The target was a DUF3870 domain-containing protein from Synergistota, possibly a single domain of it: MSNYVKYPENSILIVGNSQTTSFNPINQQFGAFFISFILLKDSEEIIDCGVSMTLKVTERFVQEVFLGRRLVQDEEVIVSNVLTRYFGSSQKAIIAAYRDAIKKYKEVTALKKV

The starting design was a 64-residue minibinder: HSEAEEMRRELEAMLANLLRMRRTAEFFLAQAEADPEGNQVNIRILREALRMIQRNINGVRAQL

The site was a stretch of target strands carrying Leu13, Val15, Phe34 and Ile38, bordered by loops and helices, and the binder laid two helices across it. Every structure and binding outcome described here was computed, not measured. Each candidate was made from the best design so far, the incumbent, and compared with it.

The first candidate, F28W, ranked far worse. In the binder's first helix, Phe28 had nestled among the target's Tyr7, Ser11, Ile12, Leu13 and Ile38. With tryptophan there, the binder could not be placed reliably, so there were no new contacts to inspect. The bulkier double ring may not have fitted the space.

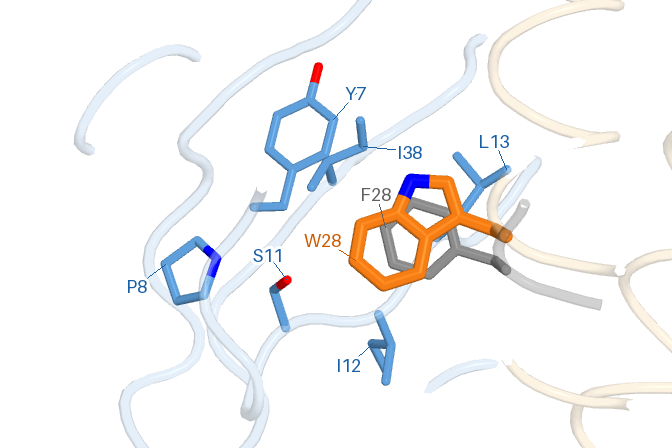
The F28W swap, with the old side chain in gray, the new one in orange, and target residues including Tyr7, Leu13 and Ile38 in blue. These views use one predicted model apiece and draw its polar contacts as dashes; a bond that most other predictions lack is treated as absent in the text.

N42P, in the second helix, made a much poorer predicted binder. Asn42 had rested against target Val108, whereas the proline met Leu111. Nearby, binder Val41 exchanged target Glu107 for Ile12, and binder Ile45 lost target Lys104. Proline restricts the backbone and cannot donate a hydrogen bond, so it may have shifted this end of the helix.

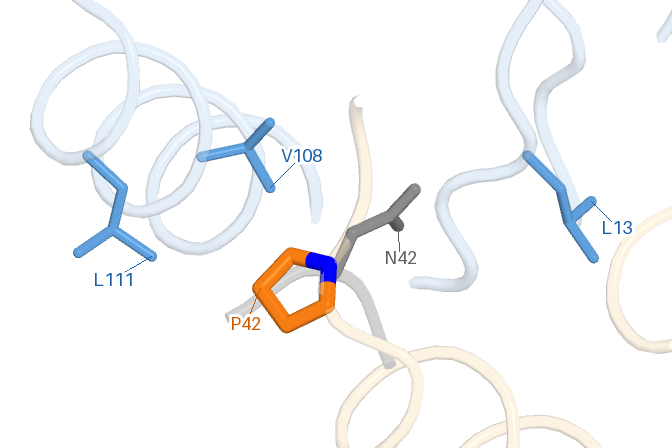
N42P beside target Leu13, Val108 and Leu111.

M21L, T24Y and M52L together were inferior by the score. Binder Leu21 kept target Phe34 and reached Ser36, but gave up methionine's contacts with Gly50, Val51 and Ser52. Binder Tyr24 leaned on target Tyr7, which threonine had only grazed, while binder Leu52 lost target Val15. The hydrogen bond from binder Asn17 to the target's Val51 backbone also disappeared. No single swap could be blamed.

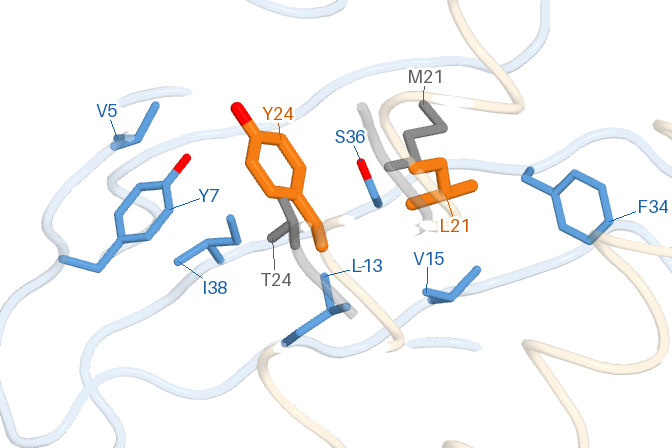
M21L and T24Y with target Tyr7, Leu13, Phe34 and Ser36.

A candidate carrying M21S, F28L and I53A was far less likely to bind, by the model. All three side chains shrank: Met21 and Ile53 had both touched target Phe34, and Phe28 had filled the patch around target Leu13. No trustworthy pose emerged, plausibly because too much nonpolar surface went at once.

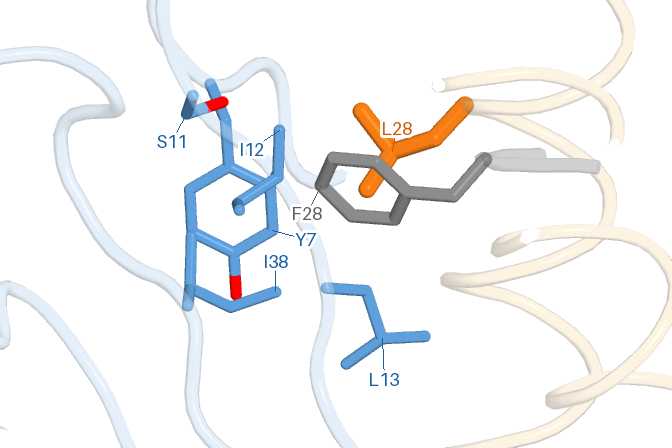
F28L among target Tyr7, Ser11, Ile12, Leu13 and Ile38.

M21S alone was predicted to be harmless, though no improvement, so the starting design stayed. Serine still touched target Phe34 but no longer reached Gly50, Val51 or Ser52. Methionine's longer reach was apparently dispensable, which suggested that the previous result involved F28L, I53A or the combination.

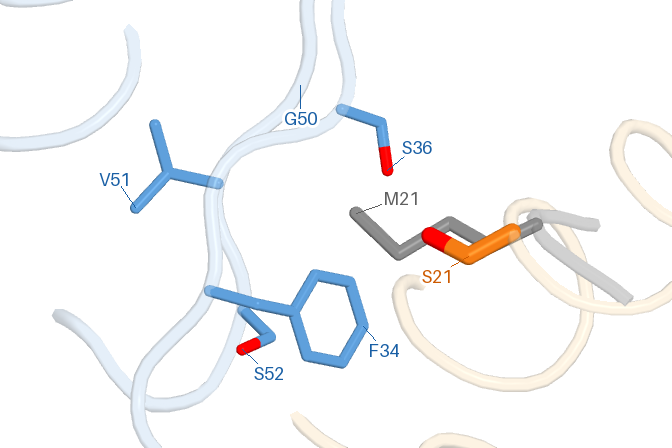
M21S near target Phe34, Gly50, Val51 and Ser52.

With A49D, N56K and G59Y in the second helix, the design ranked about level with the incumbent and was not kept. Asp49 retained alanine's contact with target Val15 and added a salt bridge to Lys104. Binder Lys56 stayed on target Phe34 and hydrogen-bonded to the backbone of target Gln29, a residue the new Tyr59 also touched. However, other contacts went, including binder Val60 on target Phe30. Those losses, or the cost of stripping water from the new charges, may have cancelled the gains.

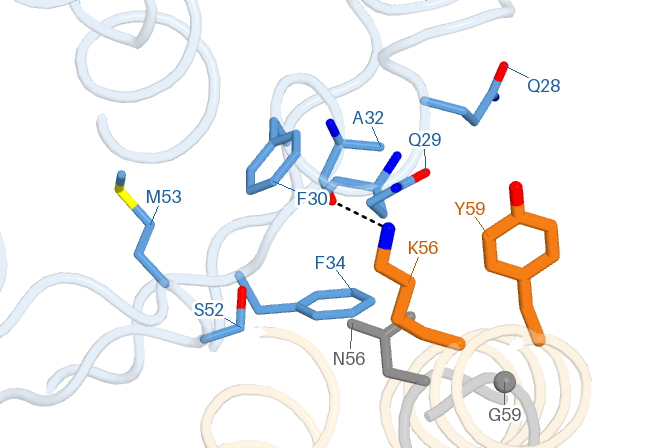
N56K and G59Y with target Gln29, Phe30 and Phe34.

T24Q, F28Y and R44K left the ranking essentially unchanged, and the incumbent stood. Tyr28 kept all of phenylalanine's partners and added a hydrogen bond to target Ser11, while binder Gln24 settled against target Ile38. Binder Lys44 lost arginine's salt bridge to target Glu107, although another appeared between binder Arg20 and target Glu59. In this company, at least, position 28 accepted another single aromatic ring.

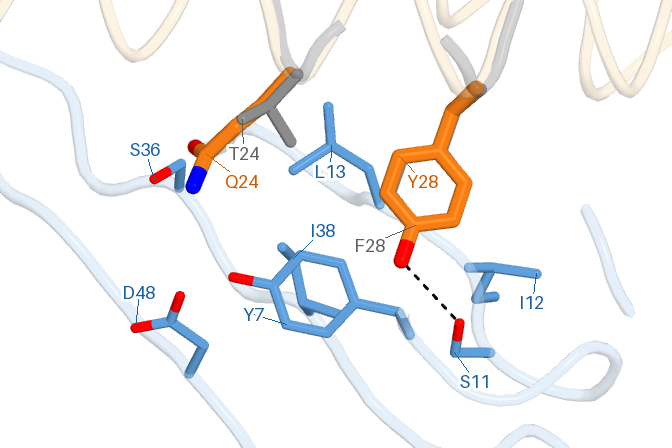
F28Y and T24Q with target Tyr7, Ser11, Leu13 and Ile38.

The combination of L18Q, A25Y and F28V ranked far worse. Where alanine had hardly reached the target, Tyr25 spread over its Leu13, Val15 and Phe34 and hydrogen-bonded to its Ser36. But binder Val28 only brushed target Leu13, and binder Gln18 left leucine's place on target Phe34 and Ser52 for Met53. A new ring nearby did not appear to make up for the lost packing.

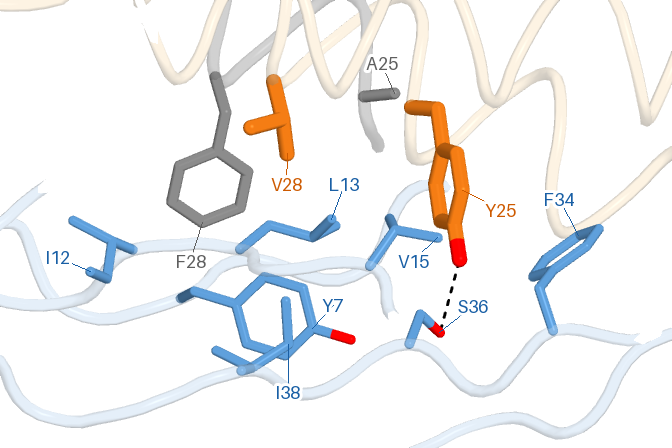
F28V and A25Y against target Leu13, Val15, Phe34 and Ser36.

M52Y, N56A and Q63L gave a poorer predicted binder. Tyr52 held on to target Asn17 and Phe34 but lost Val15. Binder Ala56 still touched target Phe34, and binder Leu63 found target Ile26, where glutamine had had no lasting partner. Both replacements of Met52 had thus lost target Val15 in poorer candidates, hinting that flexible methionine suited this spot, though neither was tested alone.

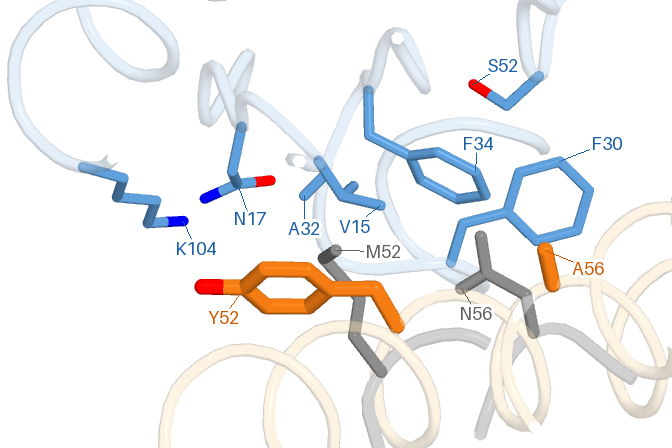
M52Y and N56A with target Val15, Asn17 and Phe34.

By the model, F28I, Q31E and E37F made the design less likely to bind. Of the target residues around the old ring, Ile28 retained only Leu13. Binder Glu31 grazed target Lys6 instead of Glu9, and Phe37, in the binder's connecting loop, found no stable partner. The thinner packing at position 28 was the likeliest cause, although it was not isolated.

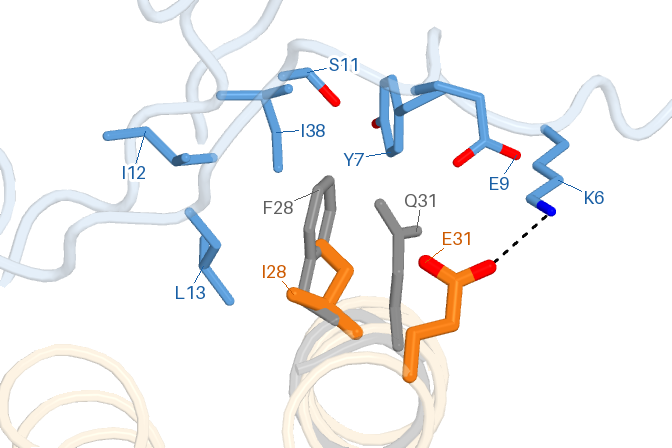
F28I and Q31E near target Lys6, Tyr7, Glu9 and Leu13.

E37D ranked better and became the incumbent. Glu37 had only skimmed target Lys113, and the shorter aspartate made no persistent contact, so its own contacts did not explain the gain. Elsewhere, binder Asn39 gained a hydrogen bond to the backbone of target Val108, and binder Met52 reached target Ala32. The loop may have settled differently, but the same hydrogen bond had also appeared in the preceding, poorer candidate.

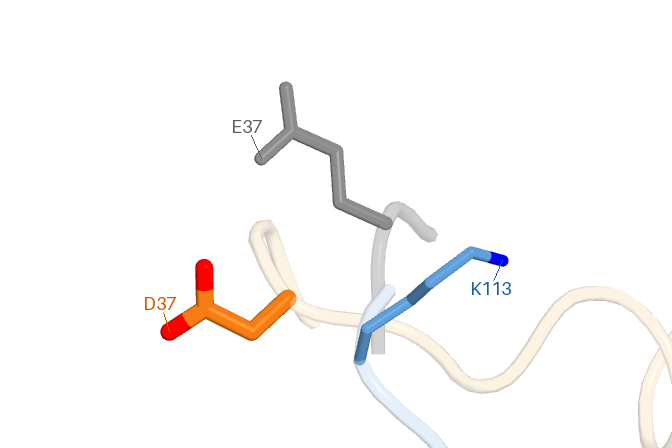
E37D and target Lys113.

On top of E37D, the swaps F28L, L46Y and A49E were predicted to be very harmful. Binder Phe28 and Leu46 had shared target Leu13, and binder Ala49 had sat against target Val15. The variant had no dependable pose, so any explanation was tentative: it removed a ring, added bulk beside it and put a charge against a nonpolar residue.

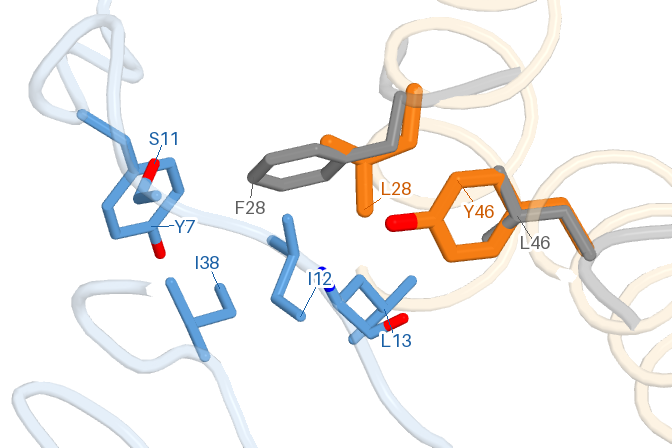
F28L and L46Y laid onto the earlier design's pose, with target Tyr7, Ile12, Leu13 and Ile38.

Q31R, I45Q and N58D were superior by the score, and all three were carried forward with E37D. Gln31 had lacked a steady partner, but Arg31 hydrogen-bonded to the target backbone at Tyr7, Pro8 and Ser11, as well as to the Ser11 side chain. Arginine's broad, donor-rich tip is well suited to a loop's exposed carbonyls. Binder Gln45 preserved isoleucine's contact with target Lys104 and added hydrogen bonds to that residue's backbone and to target Glu107. Position 58 made no lasting contact before or after. The new polar bonds were a plausible source of the gain, though the credit belonged to the set.

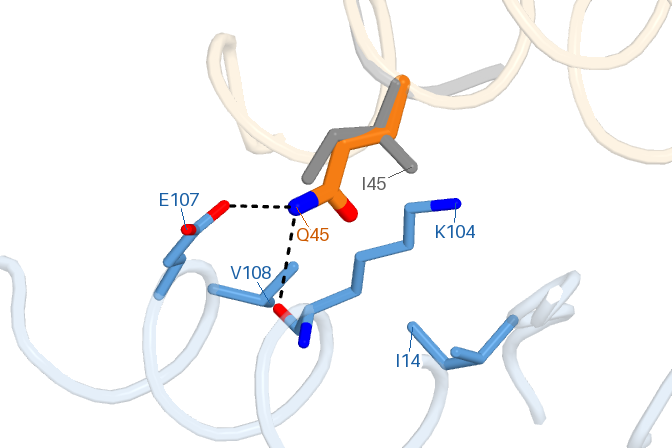
I45Q beside target Lys104, Glu107 and Val108.

Adding A13H, M21I and I53L produced a better predicted binder, which took over as incumbent. Ala13 had scarcely reached target Thr54, whereas His13 lay against target Thr54, Leu55 and Lys56 and hydrogen-bonded to Glu59. Binder Ile21 traded target Phe34 for Ser36 while keeping Gly50 and Val51, and binder Leu53 stayed on target Phe34. The binder's Asn17 also gained hydrogen bonds to target Glu59 and the Met53 backbone. Together, the swaps seemed to seat this part of the first helix more closely.

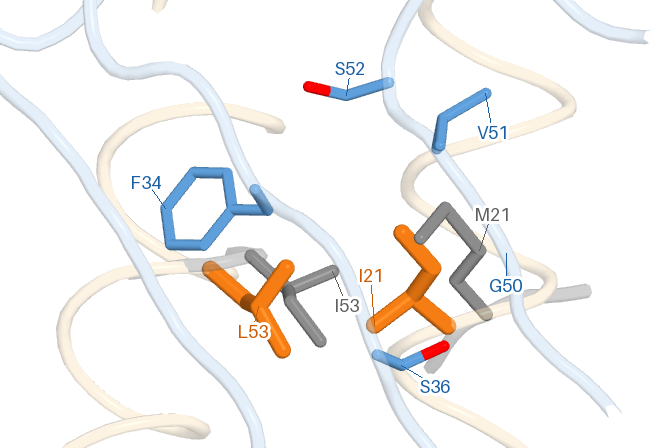
M21I and I53L with target Phe34, Ser36, Gly50 and Val51.

E10M, N39V and G59Q were predicted to be neutral and were not adopted. Met10 kept glutamate's contact with target Thr54 but not Leu55, and binder Val39 could not make asparagine's hydrogen bond to the target's Val108 backbone. Binder Gln59 reached target Phe30, where glycine had made no steady contact, perhaps offsetting those losses.

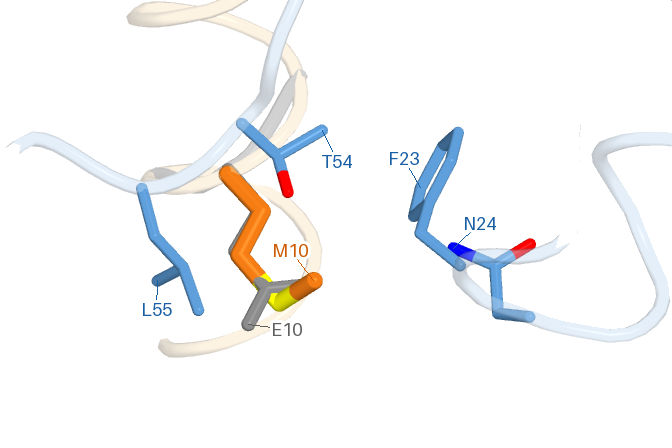
E10M near target Thr54 and Leu55.

M14E, N17H and V60S ranked far below the incumbent. Binder Met14 and Val60 had both covered target Phe30, but glutamate lost that contact and serine hardly made it. Binder His17 kept the hydrogen bonds to target Val51 and Glu59 but lost the one to Met53, and binder His13 slipped off target Thr54 and Leu55. Uncovering an aromatic ring and disturbing the neighboring network could both have contributed.

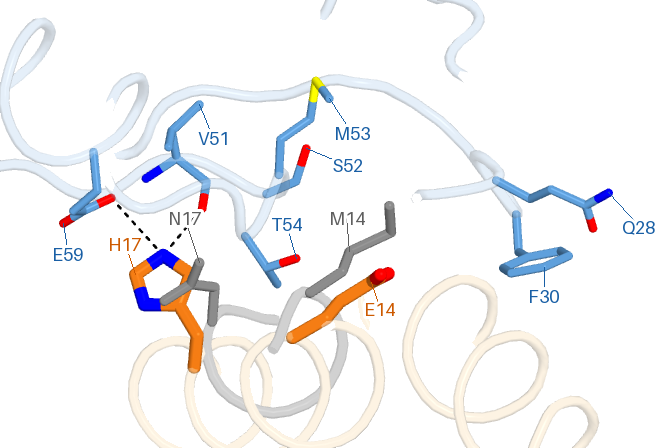
N17H and M14E with target Phe30, Val51, Met53, Thr54 and Glu59.

The best design overall carried A13H, M21I, Q31R, E37D, I45Q, I53L and N58D, and ranked far better than the start: HSEAEEMRRELEHMLANLLRIRRTAEFFLARAEADPDGNQVNIRQLREALRMLQRNIDGVRAQL

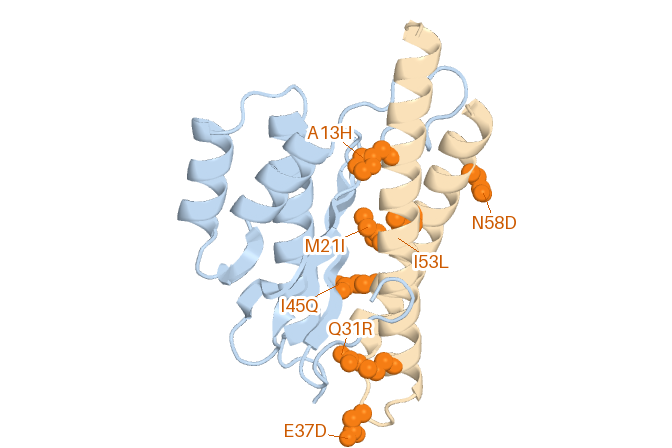
The final complex, with the target in pale blue, the binder in pale orange, and side chains that differ from the start as orange spheres.

For this target, the predictions favored a nonpolar center with hydrogen bonds around its edges. The clearest preference was for a single aromatic ring at binder position 28, facing target Tyr7, Leu13 and Ile38. Phenylalanine served, and tyrosine was tolerated in combination. Binder Leu18, Met52 and Leu53 gathered around target Phe34, while binder Leu11, Met14 and Val60 covered target Phe30. Position 21 was more forgiving, accepting even serine.

At the edges, the favored designs used polar side chains that could reach the target's backbone: Arg31 at the target's Tyr7 loop, Asn17 at its Val51 and Met53, and Gln45 at its Lys104. Binder His13 added a bond to target Glu59. Only Asp37, in the binder's loop, was shown to improve the ranking on its own.

The predictions argued against tryptophan at position 28 and proline at 42. Less directly, since these came in combinations, they also disfavored aliphatic residues at 28, replacing Met52, and polar substitutes for Met14 and Val60. Extra contacts did not reliably help when existing ones were lost in exchange.